Side chain changes in a minibinder against a deaminase domain

A glycine near the end of an exposed strand was the most distinctive residue of this site, since its lack of a side chain left room beside a helix. The target was a CMP/dCMP-type deaminase domain-containing protein, and the binder had 63 residues. All structures and outcomes here were computed, not measured.

Target: MVRSEDYQAMLVVAIAEARLGLAEGGIPIGAATFDGEGNLLGRGHNRRVQENDPSVHAETDALRKAGRQRSYRNSTMVTTLVPCWYCGSSVRQFNIGTLVVGDSVNTASK

Starting binder: STRIVFIPFDFKAFILEILKELKKNPKISPDSKQYKEIIEELREQLKRNGLTEEEIEELFSQN

In this first working design, the binder's strand paired with target G97 through D103, placing binder F9 against that glycine, G102. Two binder helices covered target I15, L22, I27 and P28.

Given F11Y+E21Q+Q45L, the binder was predicted to bind worse. On its helices, Y11 gained packing against target L81, D103 and S104, and L45 added target I29. However, Q21 gave up the salt bridge to target R19, which may have outweighed the extra packing.

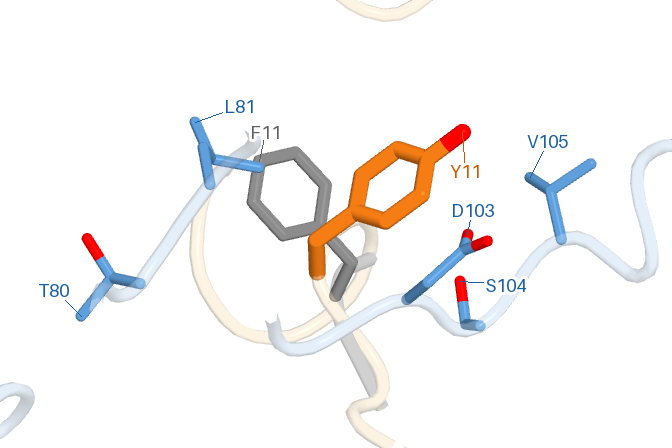
F11Y near target L81, D103 and S104, with the old side chain gray, the new one orange and target residues blue. Each close-up shows one of several predicted models, with close polar atoms joined by dashes; the description keeps to bonds found in a majority of the models.

The complex bearing R3N+F14Y+Q34R was modelled as about as tight as the working design's. Binder N3 lost hydrogen bonds to target Y7 and T98 but kept the strand's backbone pairing, perhaps the more important part. On the helices, Y14 still met target I15, and R34 still met target V49. These changes were not kept.

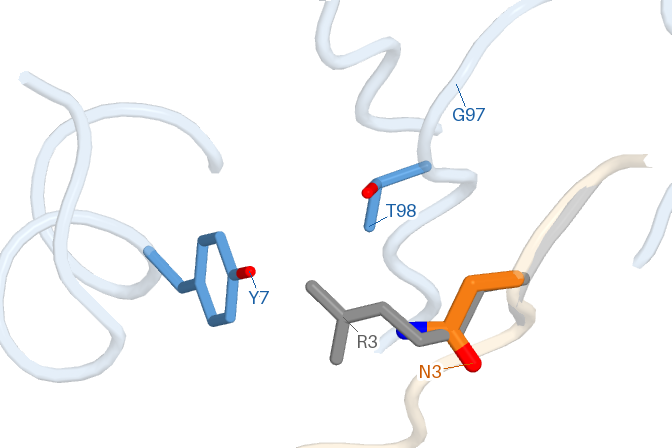
R3N beside target Y7, G97 and T98.

Predicted affinity for F6W+I18M+I38D+N49S was compromised. Binder W6 and S49 reached target V82, and M18 reached target R19. In the second helix, D38 traded packing on target L22 and P28 for contact with I27 and V49 and a salt bridge to target R48. Binder E21 also lost its salt bridge, so either loss could have mattered.

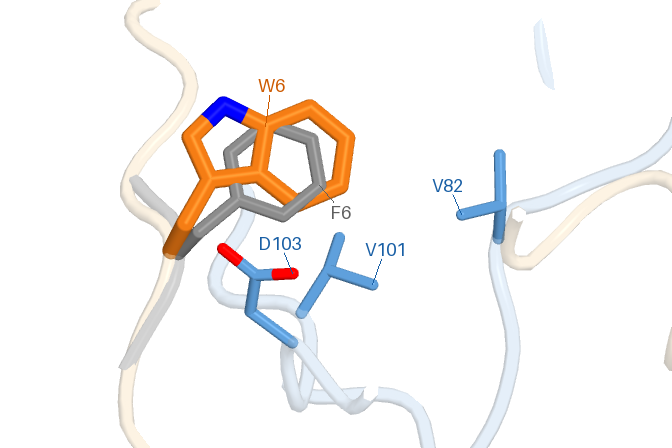
F6W with target V82, V101 and D103.

The binder was next altered by F9L+E21Q+E37Q+E41R, and its computed grip loosened greatly. This mutant could not be placed reliably, so no contacts explained the result. It had lost three helix carboxylates and the ring that lay against target L11, I15 and G102.

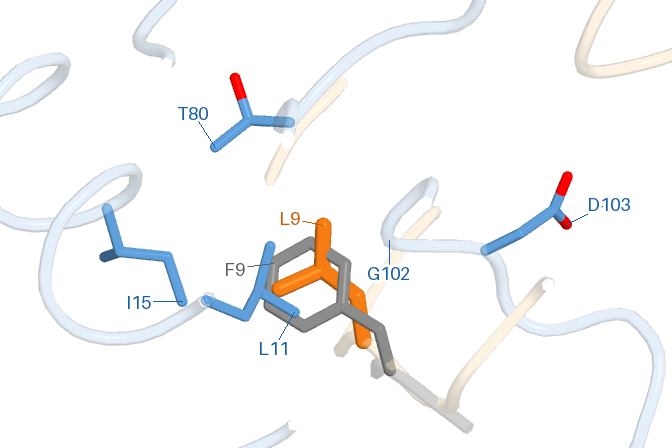
F9L with target L11, I15 and G102.

After V5A+F6M+N25L+E37D, the modelled interface was plausibly as stable as before, and the working design stayed. Binder A5 preserved the strand pairing, while M6 lost its packing on target V101. L25, in a binder loop, settled against target L22 and A23, and D37 bridged to target R48. Gains and losses may have cancelled.

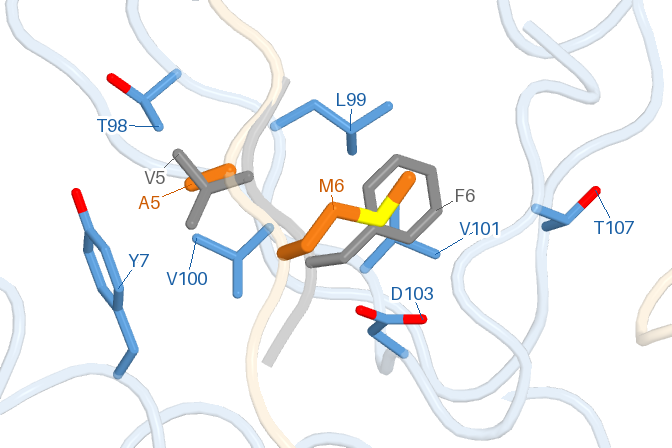
V5A+F6M along target Y7, V100, V101 and D103.

With P8S+I18T+I38V+G50A, the binder was expected to bind worse. Its S8 kept the backbone hydrogen bond to target Q8, and A50 made no lasting contact. T18 still met target L22 and P28, but V38 left them for I27. A smaller, more polar pair probably covered that greasy patch less well.

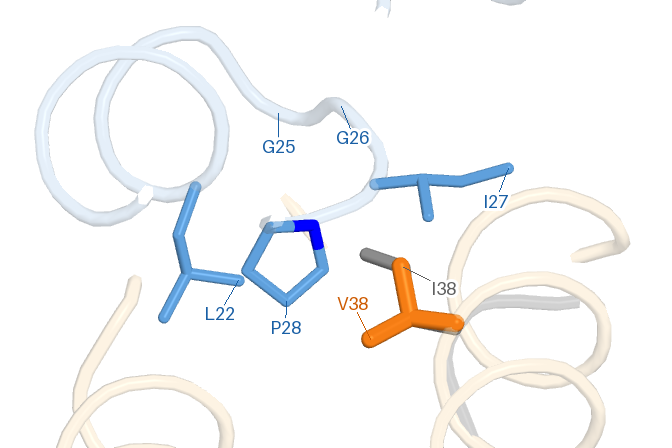
I38V near target L22, I27 and P28.

The complex with R3W+I4L+F6M+I7Y was predicted to be looser than with the working design. All four changes lay in the binder's strand, where L4 and M6 kept the old contacts. W3 lost the hydrogen bonds to target Y7 and T98, and binder Y7 no longer touched target V100. Binder P8 and F9 each lost a backbone hydrogen bond, suggesting that added bulk disturbed the strand's end.

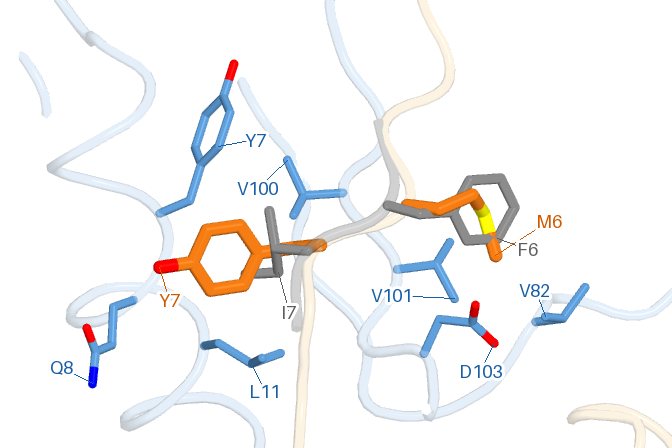
I7Y+F6M with target Y7, Q8, L11, V100 and V101.

I4M+F9K+N49T loosened the binder's modelled grip greatly. Binder M4 stayed on target L99 and T49 met target S104, but K9 held none of the phenylalanine's contacts. A charged amine was presumably a poor match for the nonpolar surface of target L11 and I15.

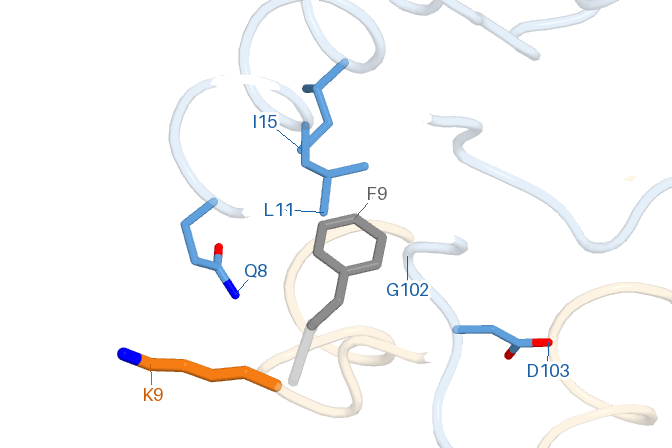
F9K near target L11, I15 and G102.

Predicted affinity for T2P+F14Y+I18L+Q34R improved, and this mutant became the working design. In the first helix, L18 kept target L22 and P28 and added R19, which binder E21 now packed against too. Near the binder's start, P2 retained target V91 but lost I96 and T98. Y14 and R34 kept target I15 and V49, respectively, and had already appeared in a neutral mutant. That pointed toward T2P or I18L, though neither was isolated.

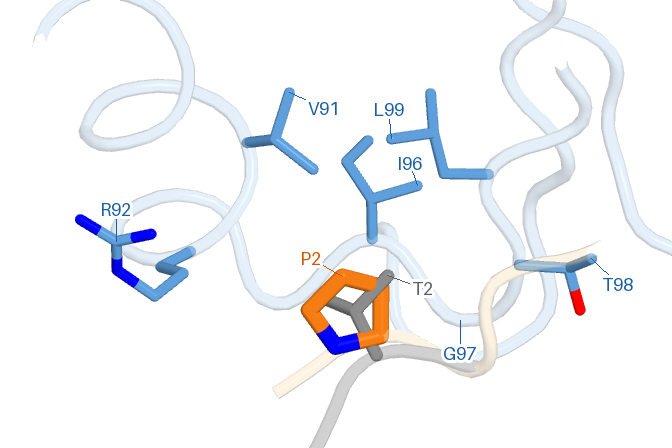
T2P beside target V91, I96 and T98.

After P2G+R3M+F9I+Q45N, the computed interface was far less stable than the new working design's. Binder G2 lost target V91, while M3 and N45 lost hydrogen bonds to target Y7 and P28, respectively. I9 kept target G102 but not L11 or I15, so being hydrophobic may not have been enough without reach.

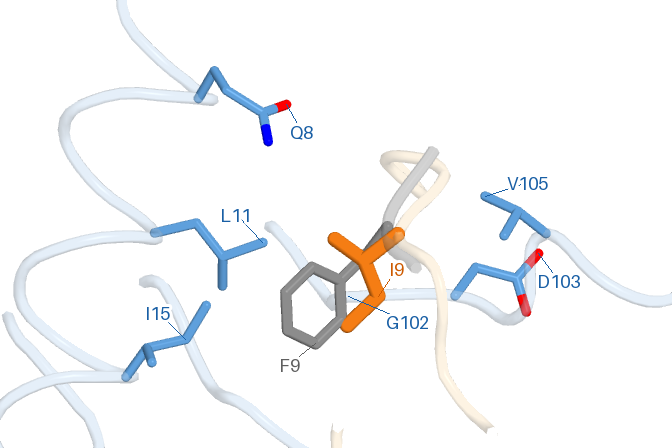
F9I with target L11, I15 and G102.

Given I7V+I28Y+Q45I+R48W, the binder was predicted to bind far worse. Its V7 lost target Y7 and Q8, Y28 left target G25, and I45 lost the hydrogen bond to target P28. W48 spread over target V82 through W85, yet binder E21 and L22 lost their contacts. The new bulk may have shifted the helices.

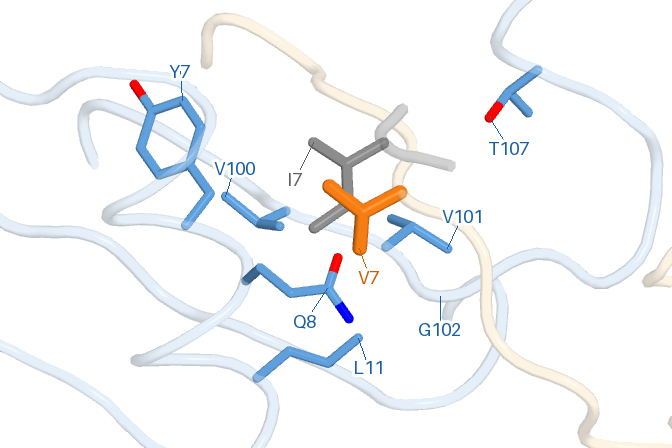
I7V among target Y7, Q8, L11 and V100.

The complex bearing F9K+F11L+N25S+R48Y was modelled as much looser. This time binder K9 hydrogen bonded to the backbone of target T80, but it still missed I15. The other changes removed hydrogen bonds to target S104, L22, A23 and V82, which packing by binder L11 and Y48 apparently did not replace.

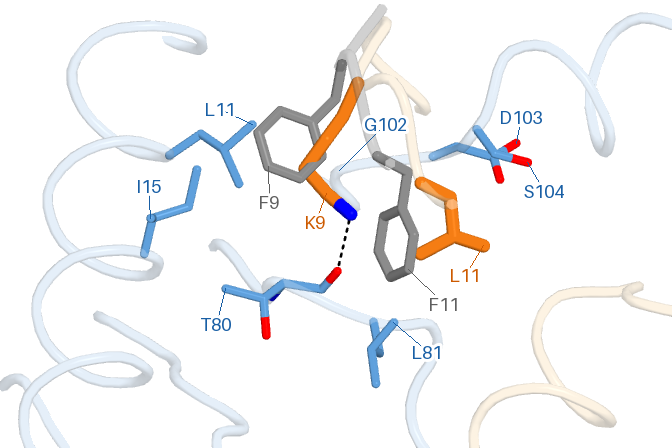
F9K+F11L near target I15, T80, G102 and S104.

Expected affinity for I4L+E21K+N25T+I38Y was badly compromised. No dependable placement emerged, leaving only conjecture. Binder K21 would have faced the like charge of target R19, and Y38 might have crowded target L22.

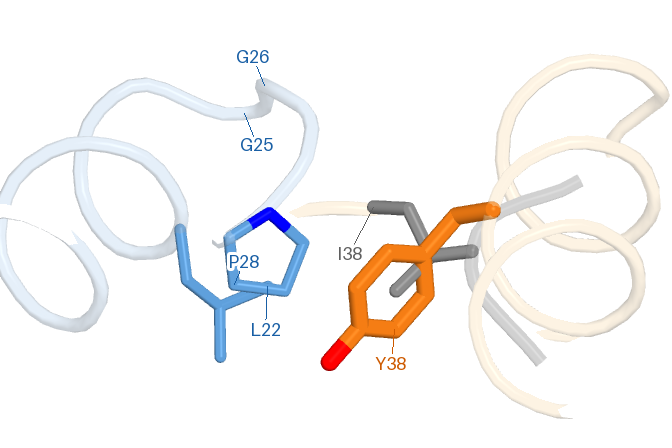
I38Y laid onto the earlier design's pose, with target L22, G25, G26 and P28.

The binder was then altered by I7R+I28F+E55L, and its predicted grip loosened sharply. Again the placement was too uncertain to read contacts. Binder E55 had been off the interface and I28 had rested on target G25, whereas I7 had nestled against target L11 and V100, a likely poor home for a charge.

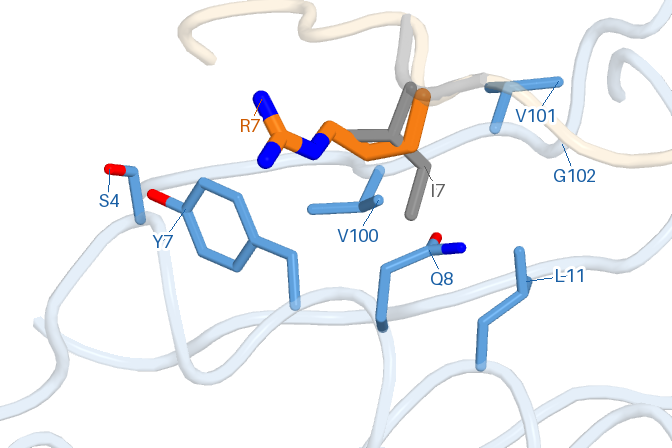
I7R with target Y7, Q8, L11 and V100.

After R3K+I4D+D10T+N49H, the modelled interface was much less stable. Binder K3 lost the hydrogen bond to target Y7, and P2 left target V91, while positions 4, 10 and 49 had little contact before or after. These small shifts hardly explained the drop, although aspartate generally suits strands poorly.

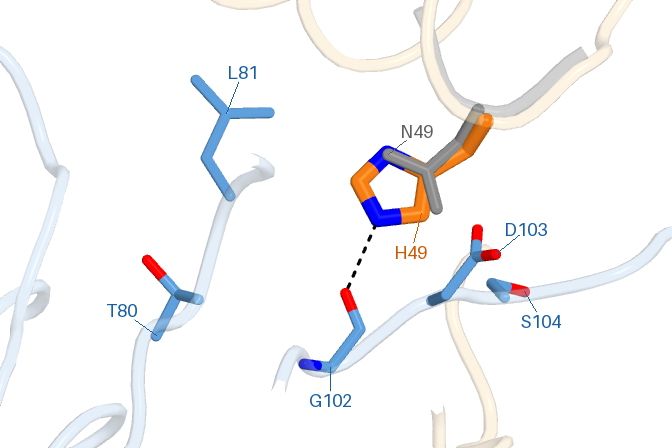
N49H near target L81, G102, D103 and S104.

With I7V+F9M+E41S, the binder was predicted to bind better, and all three changes were carried forward. Binder V7 kept every contact of the isoleucine this time, and S41 stayed on target I27. M9 lost a backbone hydrogen bond to target D103 but touched L11, I15 and G102, plausibly because methionine is long, flexible and uncharged. The contacts did not reveal which change supplied the gain.

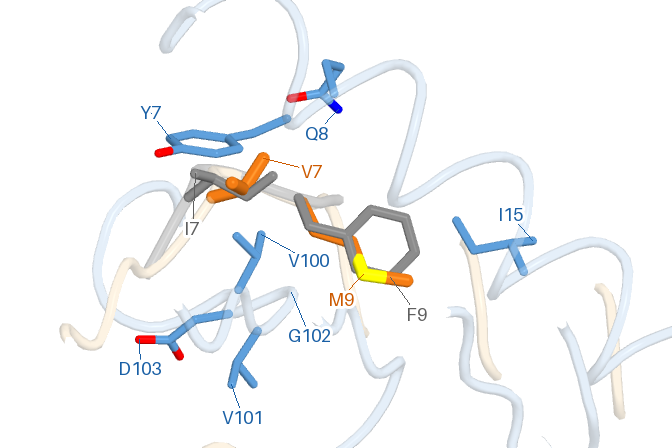
I7V+F9M with target Y7, I15, V100 and G102.

The complex with R3N+I4M+E37M was computed to be about as tight as the working design's, so the mutant was not adopted. Binder N3 lost the hydrogen bond to target Y7 but stayed paired, M4 gained packing on target L99, and M37 touched target I27 as the glutamate had.

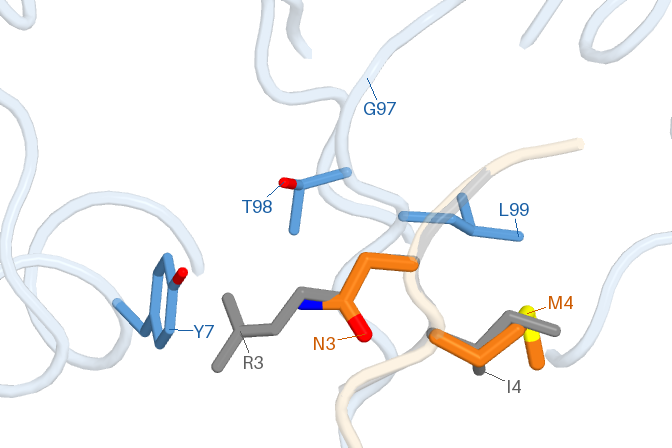
R3N+I4M beside target Y7, G97, T98 and L99.

The best design overall carried T2P+I7V+F9M+F14Y+I18L+Q34R+E41S. It was predicted to bind far better than the start, with a confidently modelled interface.

Final binder: SPRIVFVPMDFKAYILELLKELKKNPKISPDSKRYKEIIESLREQLKRNGLTEEEIEELFSQN

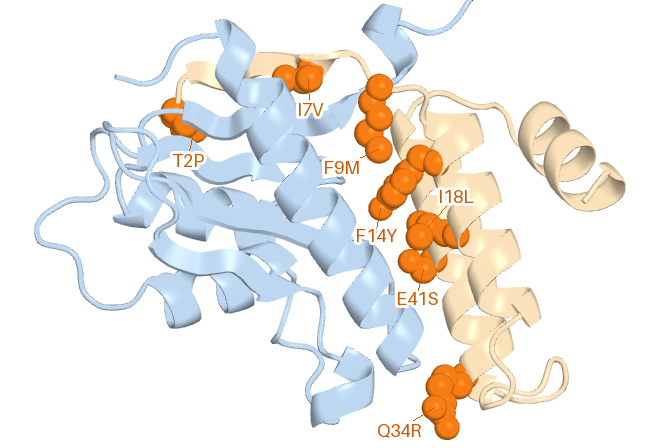
The final complex, with the target pale blue, the binder pale orange and side chains that differ from the start as orange spheres.

For this target, the predictions favored a binder strand paired through positions 3, 5 and 7 with target G97 to D103. Binder position 7 suited a compact valine or isoleucine. Position 9 suited methionine or phenylalanine, nonpolar and long enough to span target L11, I15 and G102. On the binder's helices, they favored leucine at 18 and isoleucine at 38 over target L22, an aromatic at 14 against target I15, and glutamate at 21 opposite target R19. Binder Q45 and R48 added hydrogen bonds to the target backbone.

The predictions disfavored mutants with lysine, leucine or isoleucine at binder position 9, bulk or charge at 7, aspartate at 4, or replacements for E21, I38, Q45 or R48. Since every mutant combined several changes, each of these preferences remained an inference.